# Designing a minibinder against acylphosphatase

The target is an acylphosphatase from Pseudomonadota: MTKDRRAALVRITGRVQGVCFRDWTREEAERLGLDGWVRNESDGSVTALIAGPDGAVSRMLDHFWKGPPGASVADVASEEASSAEAPAGFRITRG

The starting design is a helical minibinder of 88 residues: SEDPREMALAAAFAREAAREAGGEGRAYFEWIIERFRGDPRGMARFLLRLLEADDSRAYVRRLVSGLSPEARRMLRELERIAERRARR

Here is the predicted structure of the unmutated complex.
């Protein structure tokens, strides 16, 4: 089982706040069956924790490069995270 | 939402907003239409969830503010529905 599940902590930079990026993230993550959370950071970036099947995590990482139509993504940086850190379901948090 | 009238309103709003808007607004509503093609329940749920949160509601209002009275009226109706659902 564990070989199918992983988590990533993701930092997304660019024009990514005030364009419904977090709502878009939640919709995409739910569609892909991912657990975790997304939040805005005070420096203008967006941080997400995504956890689930390896293929779904990889697809979500690719999707972050597009984002919603109003976004202009400059970078998507990720690092491995413990899937135990992801709450069940996907939510928008305040951090 | 299970309510057929809410689903019809959400779809009509998205179509009208996409038709009238330019630039970012057109792109956003066209994305919604394409993302939820064949899924009116999902579209209504997504739109109502946007309208439940202050910042996403403000964004949608901004995209619609220069559009026809009809598009703005449909948004106000959806906002009223979202408010009722948030109170449960």
């Amino acid at each position: 089982m564990t070989k199918d599940r992983r988590a990533a902590l993701v930092r997304i930079t660019g024009r990514v706040q005030g364009v419904c990026f977090r709502d878009w993230t939640r919709e995409e993550a739910e569609r892909l069956g991912l657990d975790g959370w997304v939040r805005n950071e005070s420096d203008g970036s967006v941080t997400a924790l995504i956890a689930g099947p390896d293929g779904a995590v990889s697809r979500m990482l690719d999707h972050f490069w597009k984002g919603p139509p109003g976004a202009s993504v400059a970078d998507v940086a990720s690092e491995e995270a413990s899937s135990a850190e992801a709450p069940a379901g996907f939510r928008i948090t305040r951090g | 939402s299970e309510d057929p009238r809410e689903m019809a309103l959400a779809a009509a709003f998205a179509r009208e907003a996409a038709r009238e808007a330019g630039g970012e607004g057109r792109a956003y509503f066209e994305w919604i239409i394409e993302r939820f093609r064949g899924d009116p329940r999902g579209m209504a749920r997504f739109l109502l969830r946007l309208l439940e949160a202050d910042d996403s509601r403000a964004y949608v209002r901004r995209l619609v503010s220069g559009l026809s009275p009809e598009a703005r009226r449909m948004l106000r109706e959806l906002e009223r529905i979202a408010e009722r659902r948030a109170r449960r």

The site centers on a target helix carrying R22, D23, W24, R26, E27, E28, E30 and R31, most of them charged. Around it lie the G18–V19–C20 loop, the P68–P69–G70 loop and the strand residue N40. The binder faces this surface with helices 2, 3 and 4.

All structures and outcomes here come from computer prediction, not from laboratory measurement. Each trial alters the working design, meaning the best design so far, and is compared with it.

## 1. E24V

Binder E24, in helix 2, forms a salt bridge with target R15 and rests against target G70. E24V is predicted to bind more weakly than the working design. Valine still touches G70 but cannot pair with arginine, and its branched side chain suits a helix less well. Either could explain the decline, and E24 stays.

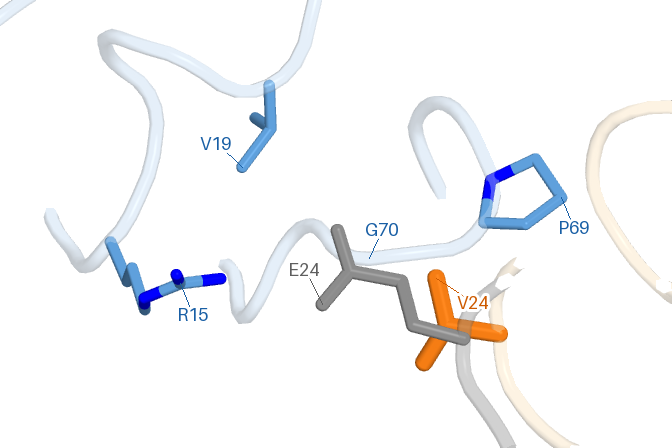
E24V near target R15, V19, P69 and G70, with the old side chain gray, the new one orange and target residues blue. Dashes in these pictures mark polar contacts in a single prediction; the text follows the consensus of the predictions, so the two can differ.

## 2. F36I and Y59V

Binder F36, in helix 2, leans on target E27, while Y59, in helix 4, covers target V19 and C20. Next to the working design, this variant is predicted to bind worse. I36 makes no lasting contact and V59 reaches only C20. Binder Y28 gains loop contacts, but R35 loses its hold on target E28 and R31. The smaller side chains probably cover too little surface, though their effects cannot be separated. Neither is kept.

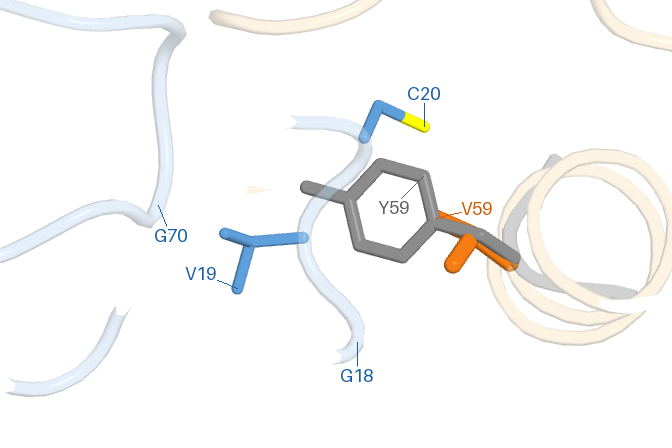
Y59V near target G18, V19, C20 and G70.

## 3. A53D

Binder A53 sits in a loop without steady target contact. For A53D, predicted affinity stays about level. The aspartate lies near the like-charged target D23, while binder S56 gains a hydrogen bond to D23 and Y28 reaches target C20. Repulsion and new contacts may offset each other. A53 is retained.

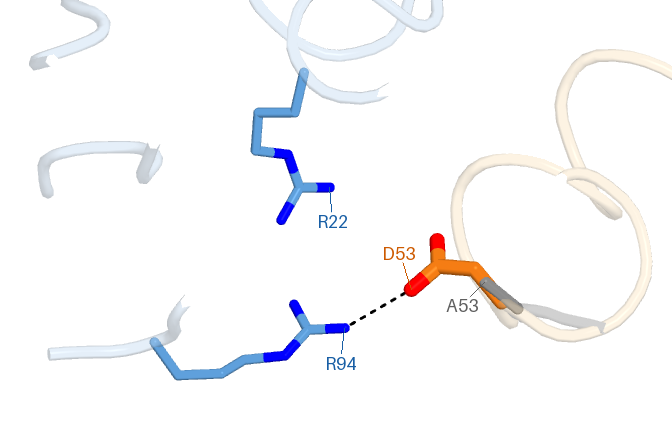
A53D with target R22 and R94.

## 4. W31Y and L50Y

Binder W31, in helix 2, lies against target W24 and P69, and L50, in helix 3, meets target D23. The variant is predicted to be far weaker than the working design. Y31 keeps its partners and hydrogen-bonds to W24, Y50 adds target C20, and polar contacts form elsewhere. However, binder A27 and Y28 lose target P69. A smaller ring at 31, extra bulk at 50, or both may shift helix 2. Both are dropped.

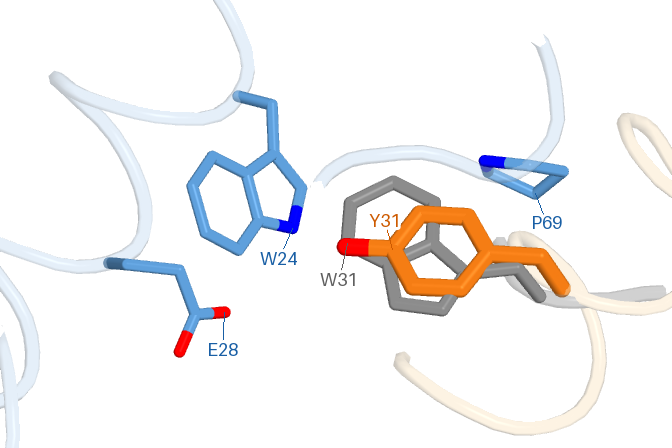
W31Y beside target W24, E28 and P69.

## 5. E24P and L47F

Binder E24 contacts target R15 and G70, whereas L47, in helix 3, has no steady partner on the target. Compared with the working design, the pair is expected to bind worse. P24 loses both partners and F47 finds none, although binder Y28 and S56 gain contacts. Proline lacks both the charge and the backbone hydrogen used in helical bonding, making it a plausible cause, but L47F may contribute. Neither is adopted.

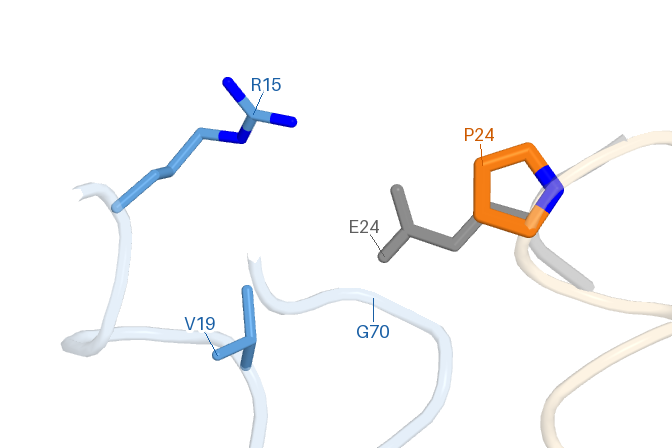
E24P near target R15, V19 and G70.

## 6. D55E and L75F

Binder D55, in helix 4, pairs with target R22, and L75, in helix 5, is off the interface. With these substitutions, predicted affinity falls. E55 preserves the salt bridge and F75 remains out of contact, so the contacts do not explain the loss. The working design is unchanged.

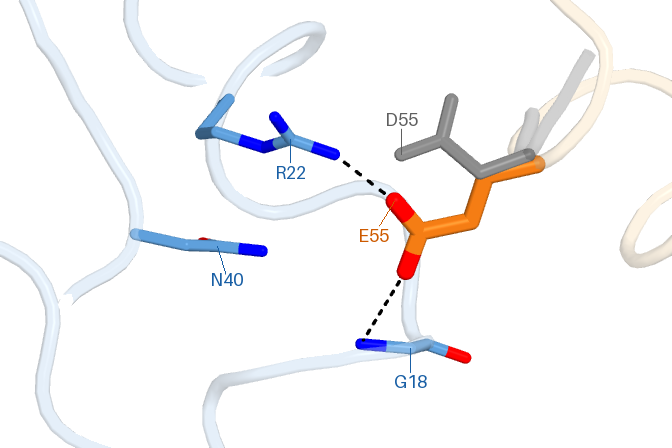
D55E beside target G18, R22 and N40.

## 7. F36Y

The ring of binder F36 rests on target E27. F36Y comes out weaker than the working design in the prediction. The added hydroxyl hydrogen-bonds to E27 in place of that packing, and E27 switches its salt bridge from binder R35 to R49. A hydrogen bond must compete with water, and this one may not repay the rearrangement. F36 stays.

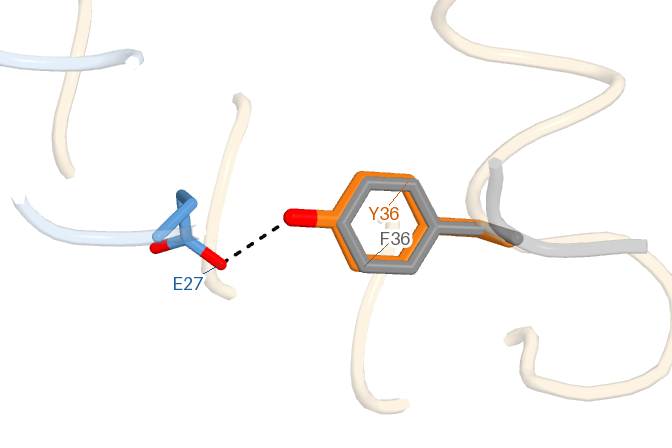
F36Y beside target E27.

## 8. E24H

Binder E24 again starts with its salt bridge to target R15 and its contact with G70. Next to the working design, E24H is predicted to bind far worse. Histidine keeps only G70. Every replacement tried here removes the R15 pairing, suggesting that the negative charge helps, though this does not explain why histidine costs so much more than valine. E24 is kept.

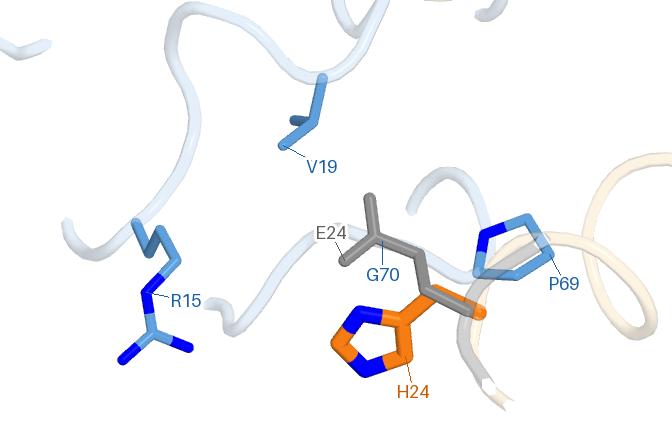
E24H near target R15, V19, P69 and G70.

## 9. A17S and Y28M

Binder A17, in helix 1, makes no steady target contact, while Y28, in helix 2, touches target P69. For this variant, predicted affinity rises. S17 remains off the interface and M28 still meets P69. Flexible methionine may fit the proline ring better than rigid tyrosine, but the contacts are unchanged and neither substitution is tested alone. Both enter the working design.

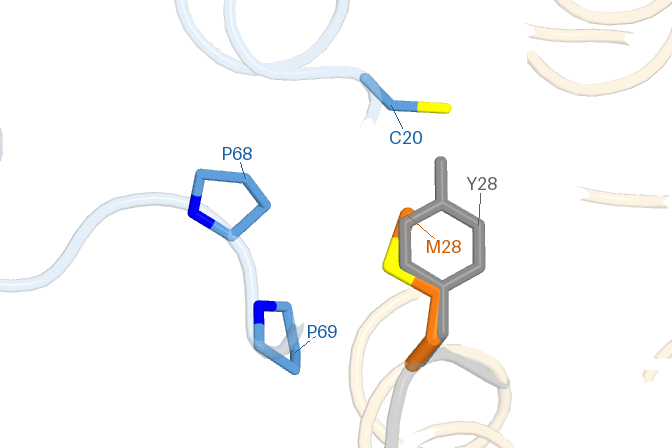
Y28M beside target C20, P68 and P69.

## 10. M28I

Binder M28 now lies against target P69. M28I is predicted to be weaker than the working design. Isoleucine touches the same residue, so the contacts offer no explanation. Branching close to the backbone may leave it less able to adapt than methionine. M28 remains.

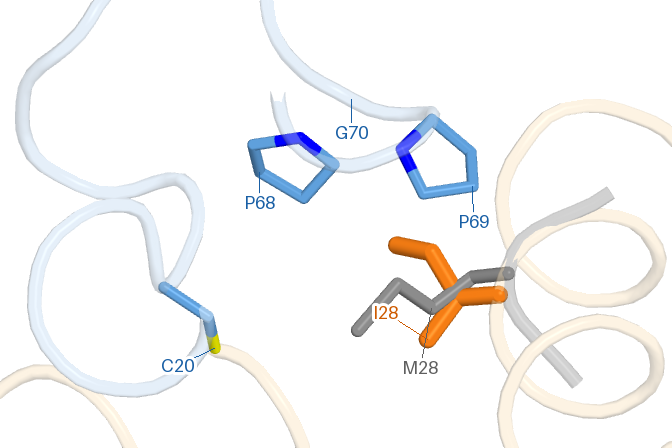
M28I beside target C20, P68, P69 and G70.

## 11. L50A

In the current working design, binder L50 touches target C20 and D23. Against that design, L50A is predicted to bind better. Alanine gives up C20 but keeps D23, and binder S56 gains a hydrogen bond to D23. That bond also appeared in trials 3, 4 and 5, so it is no guarantee of improvement. More likely, space here is limited and a small residue eases the fit, consistent with the L50Y pairing in trial 4. A50 is carried forward.

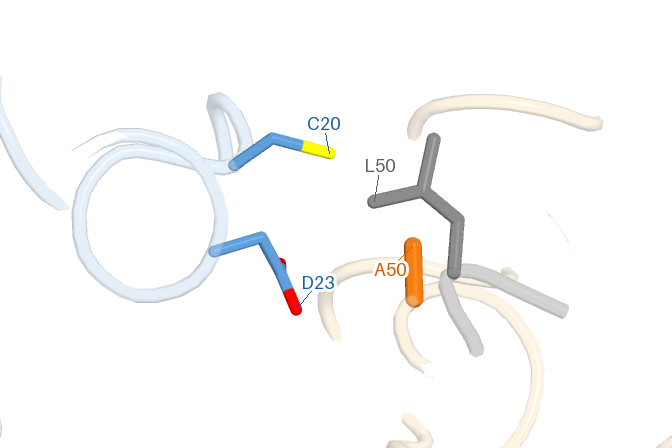
L50A beside target C20 and D23.

## 12. A12R

Binder A12, in helix 1, lies away from the target. For A12R, predicted affinity is about unchanged. Arginine finds no partner there either, which probably explains the indifference. A12 stays.

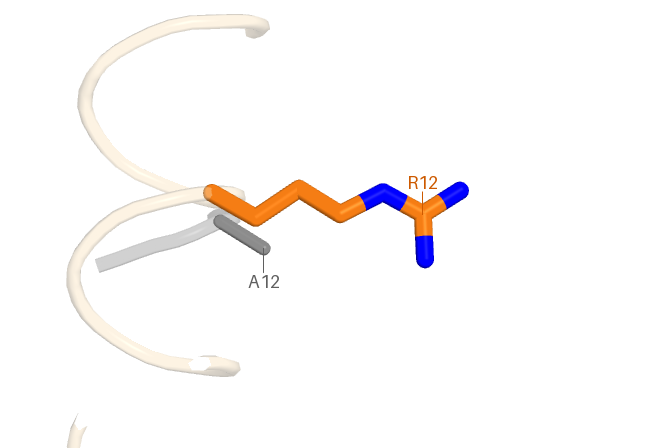
A12R, with no target residue close enough to draw.

## 13. E6Q and L47I

Neither binder E6, in helix 1, nor L47, in helix 3, steadily touches the target. The variant and the working design are predicted to be roughly equivalent. Both conservative replacements stay out of contact, and binder R62 comes near the like-charged target R15 without evident cost. Neither substitution is carried forward.

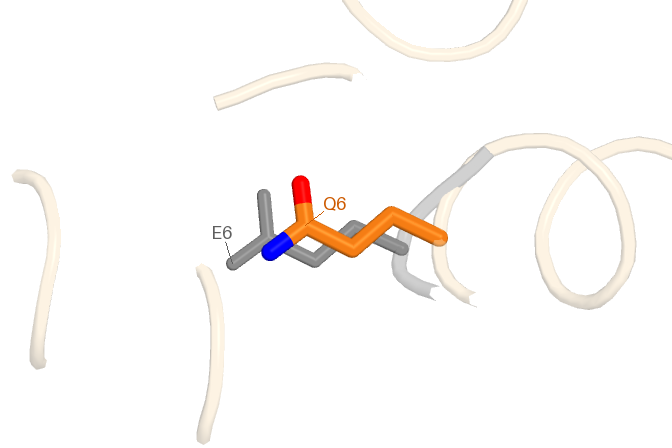
E6Q, with no target residue near enough to be shown.

## 14. A27Y

Binder A27, in helix 2, sits against target P69. Next to the working design, A27Y is expected to bind worse. Tyrosine touches P69 and gains no other partner. Where a methyl group already reaches the target, a large ring may hinder close approach. A27 is retained.

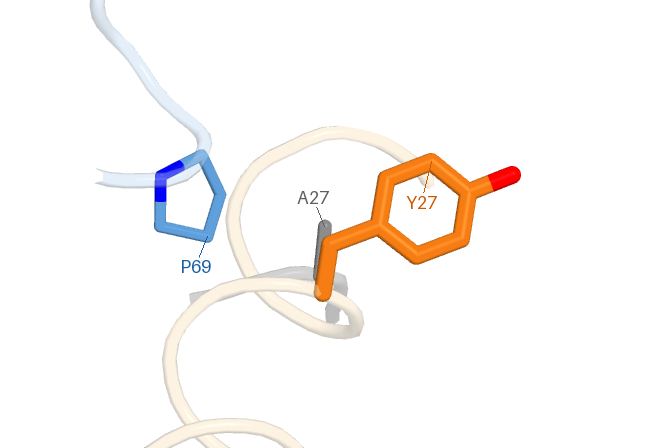
A27Y beside target P69.

## 15. F46L

Binder F46, in helix 3, spans target D23 and E27. For F46L, predicted affinity falls sharply. Leucine only grazes those residues, and a new salt bridge from binder R45 to E27 does not compensate. Even acidic side chains have carbon surfaces, and the broad phenyl ring probably covers these as leucine cannot. F46 stays.

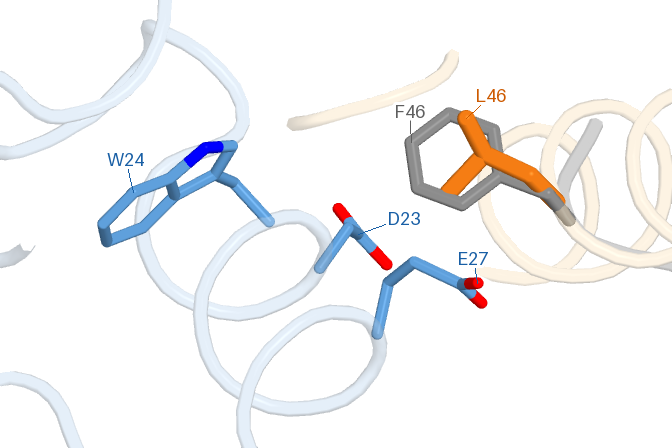
F46L beside target D23, W24 and E27.

## 16. Y59P

Binder Y59 now lies across target G18, V19 and C20. Y59P is predicted to be much weaker than the working design. Proline reaches only G18, and binder R35 loses its salt bridge with target E28. As with valine in trial 2, loop coverage shrinks, and proline may also distort helix 4. Y59 is kept.

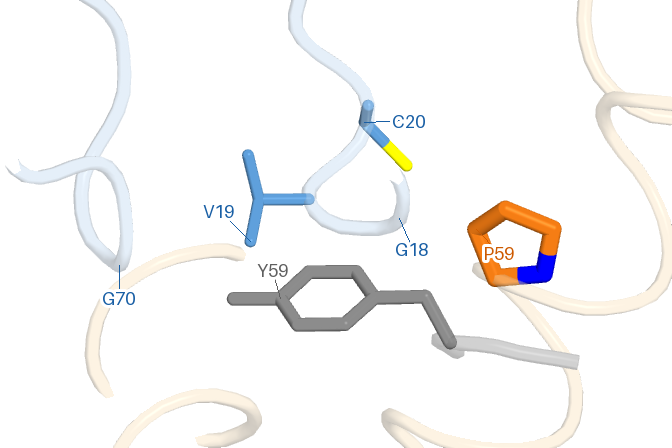
Y59P near target G18, V19, C20 and G70.

## 17. D55E and E70R

Binder D55 pairs with target R22, while E70, in helix 5, has no steady target contact. This variant is predicted to bind about as well as the working design. E55 keeps R22, touches target G18, and hydrogen-bonds to the G18 backbone and target N40. Binder R70 stays out of contact. The added bonds bring no evident benefit, perhaps because they merely replace bonds to water. Trial 6 had a different background and accompanying substitution, so the effect of D55E alone remains unknown. Neither change is kept.

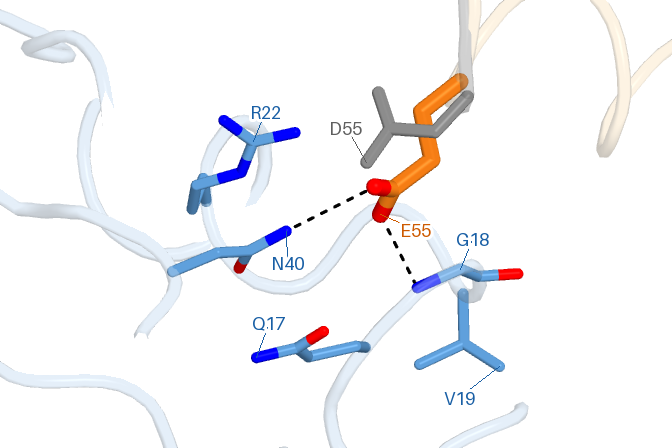
D55E among target Q17, G18, V19, R22 and N40.

## 18. R49S

Binder R49, in helix 3, forms a salt bridge with target E30 and lies against target R26 despite their like charges. For R49S, predicted affinity drops. Serine hydrogen-bonds to target D23 and R26, but the salt bridge disappears, as does the bond from binder S56 to D23. Binder M28 and R35 gain contacts, while R45 approaches the like-charged R26. Arginine's reach and pairing with E30 probably outweigh its local repulsion. R49 stays.

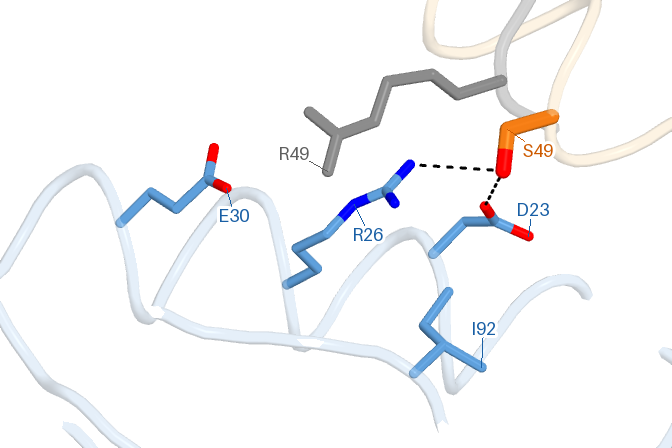
R49S near target D23, R26, E30 and I92.

## What this target wants from a binder

The best design is that of trial 11, carrying A17S, Y28M and L50A. It is predicted to bind far better than the start, and its interface is modelled with confidence.

Its sequence is: SEDPREMALAAAFARESAREAGGEGRAMFEWIIERFRGDPRGMARFLLRALEADDSRAYVRRLVSGLSPEARRMLRELERIAERRARR

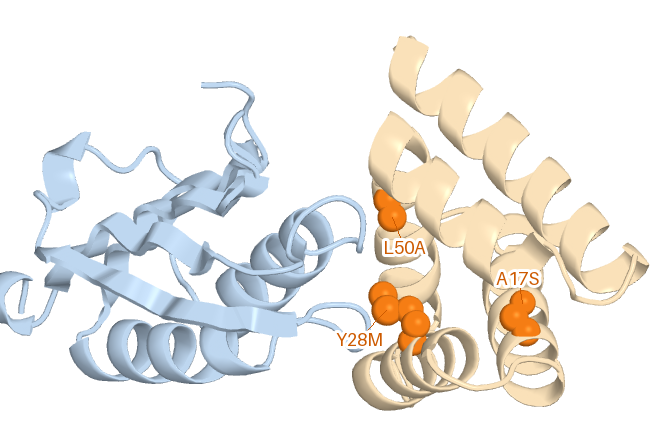
The final complex, with the target pale blue, the binder pale orange and side chains that differ from the start as orange spheres.

The predictions favor broad aromatic side chains at binder F46, over target D23 and E27, and at Y59, over the G18–C20 loop. F36 adds an unmodified phenyl ring against E27. Around target P69, they favor a small residue at binder 27 and flexible methionine at 28, although methionine's advantage over tyrosine is seen only together with A17S. Binder W31, changed only in a pair, links target P69 and W24. Binder position 50 does best with alanine, beside the target D23 that S56 also engages.

Complementary charges complete the modelled interface: binder R35 meets target E27 and E28, R45 and R49 meet E30, and D55 meets R22. Glutamate is favored at binder 24, although its salt bridge to target R15 is absent from the final model.

The predictions argue against shrinking the aromatics at binder 46 and 59, adding bulk at 27, placing proline in the contacting helices, or trading packing and salt bridges for hydrogen bonds. Throughout, fit appears to matter more than the sheer number of contacts.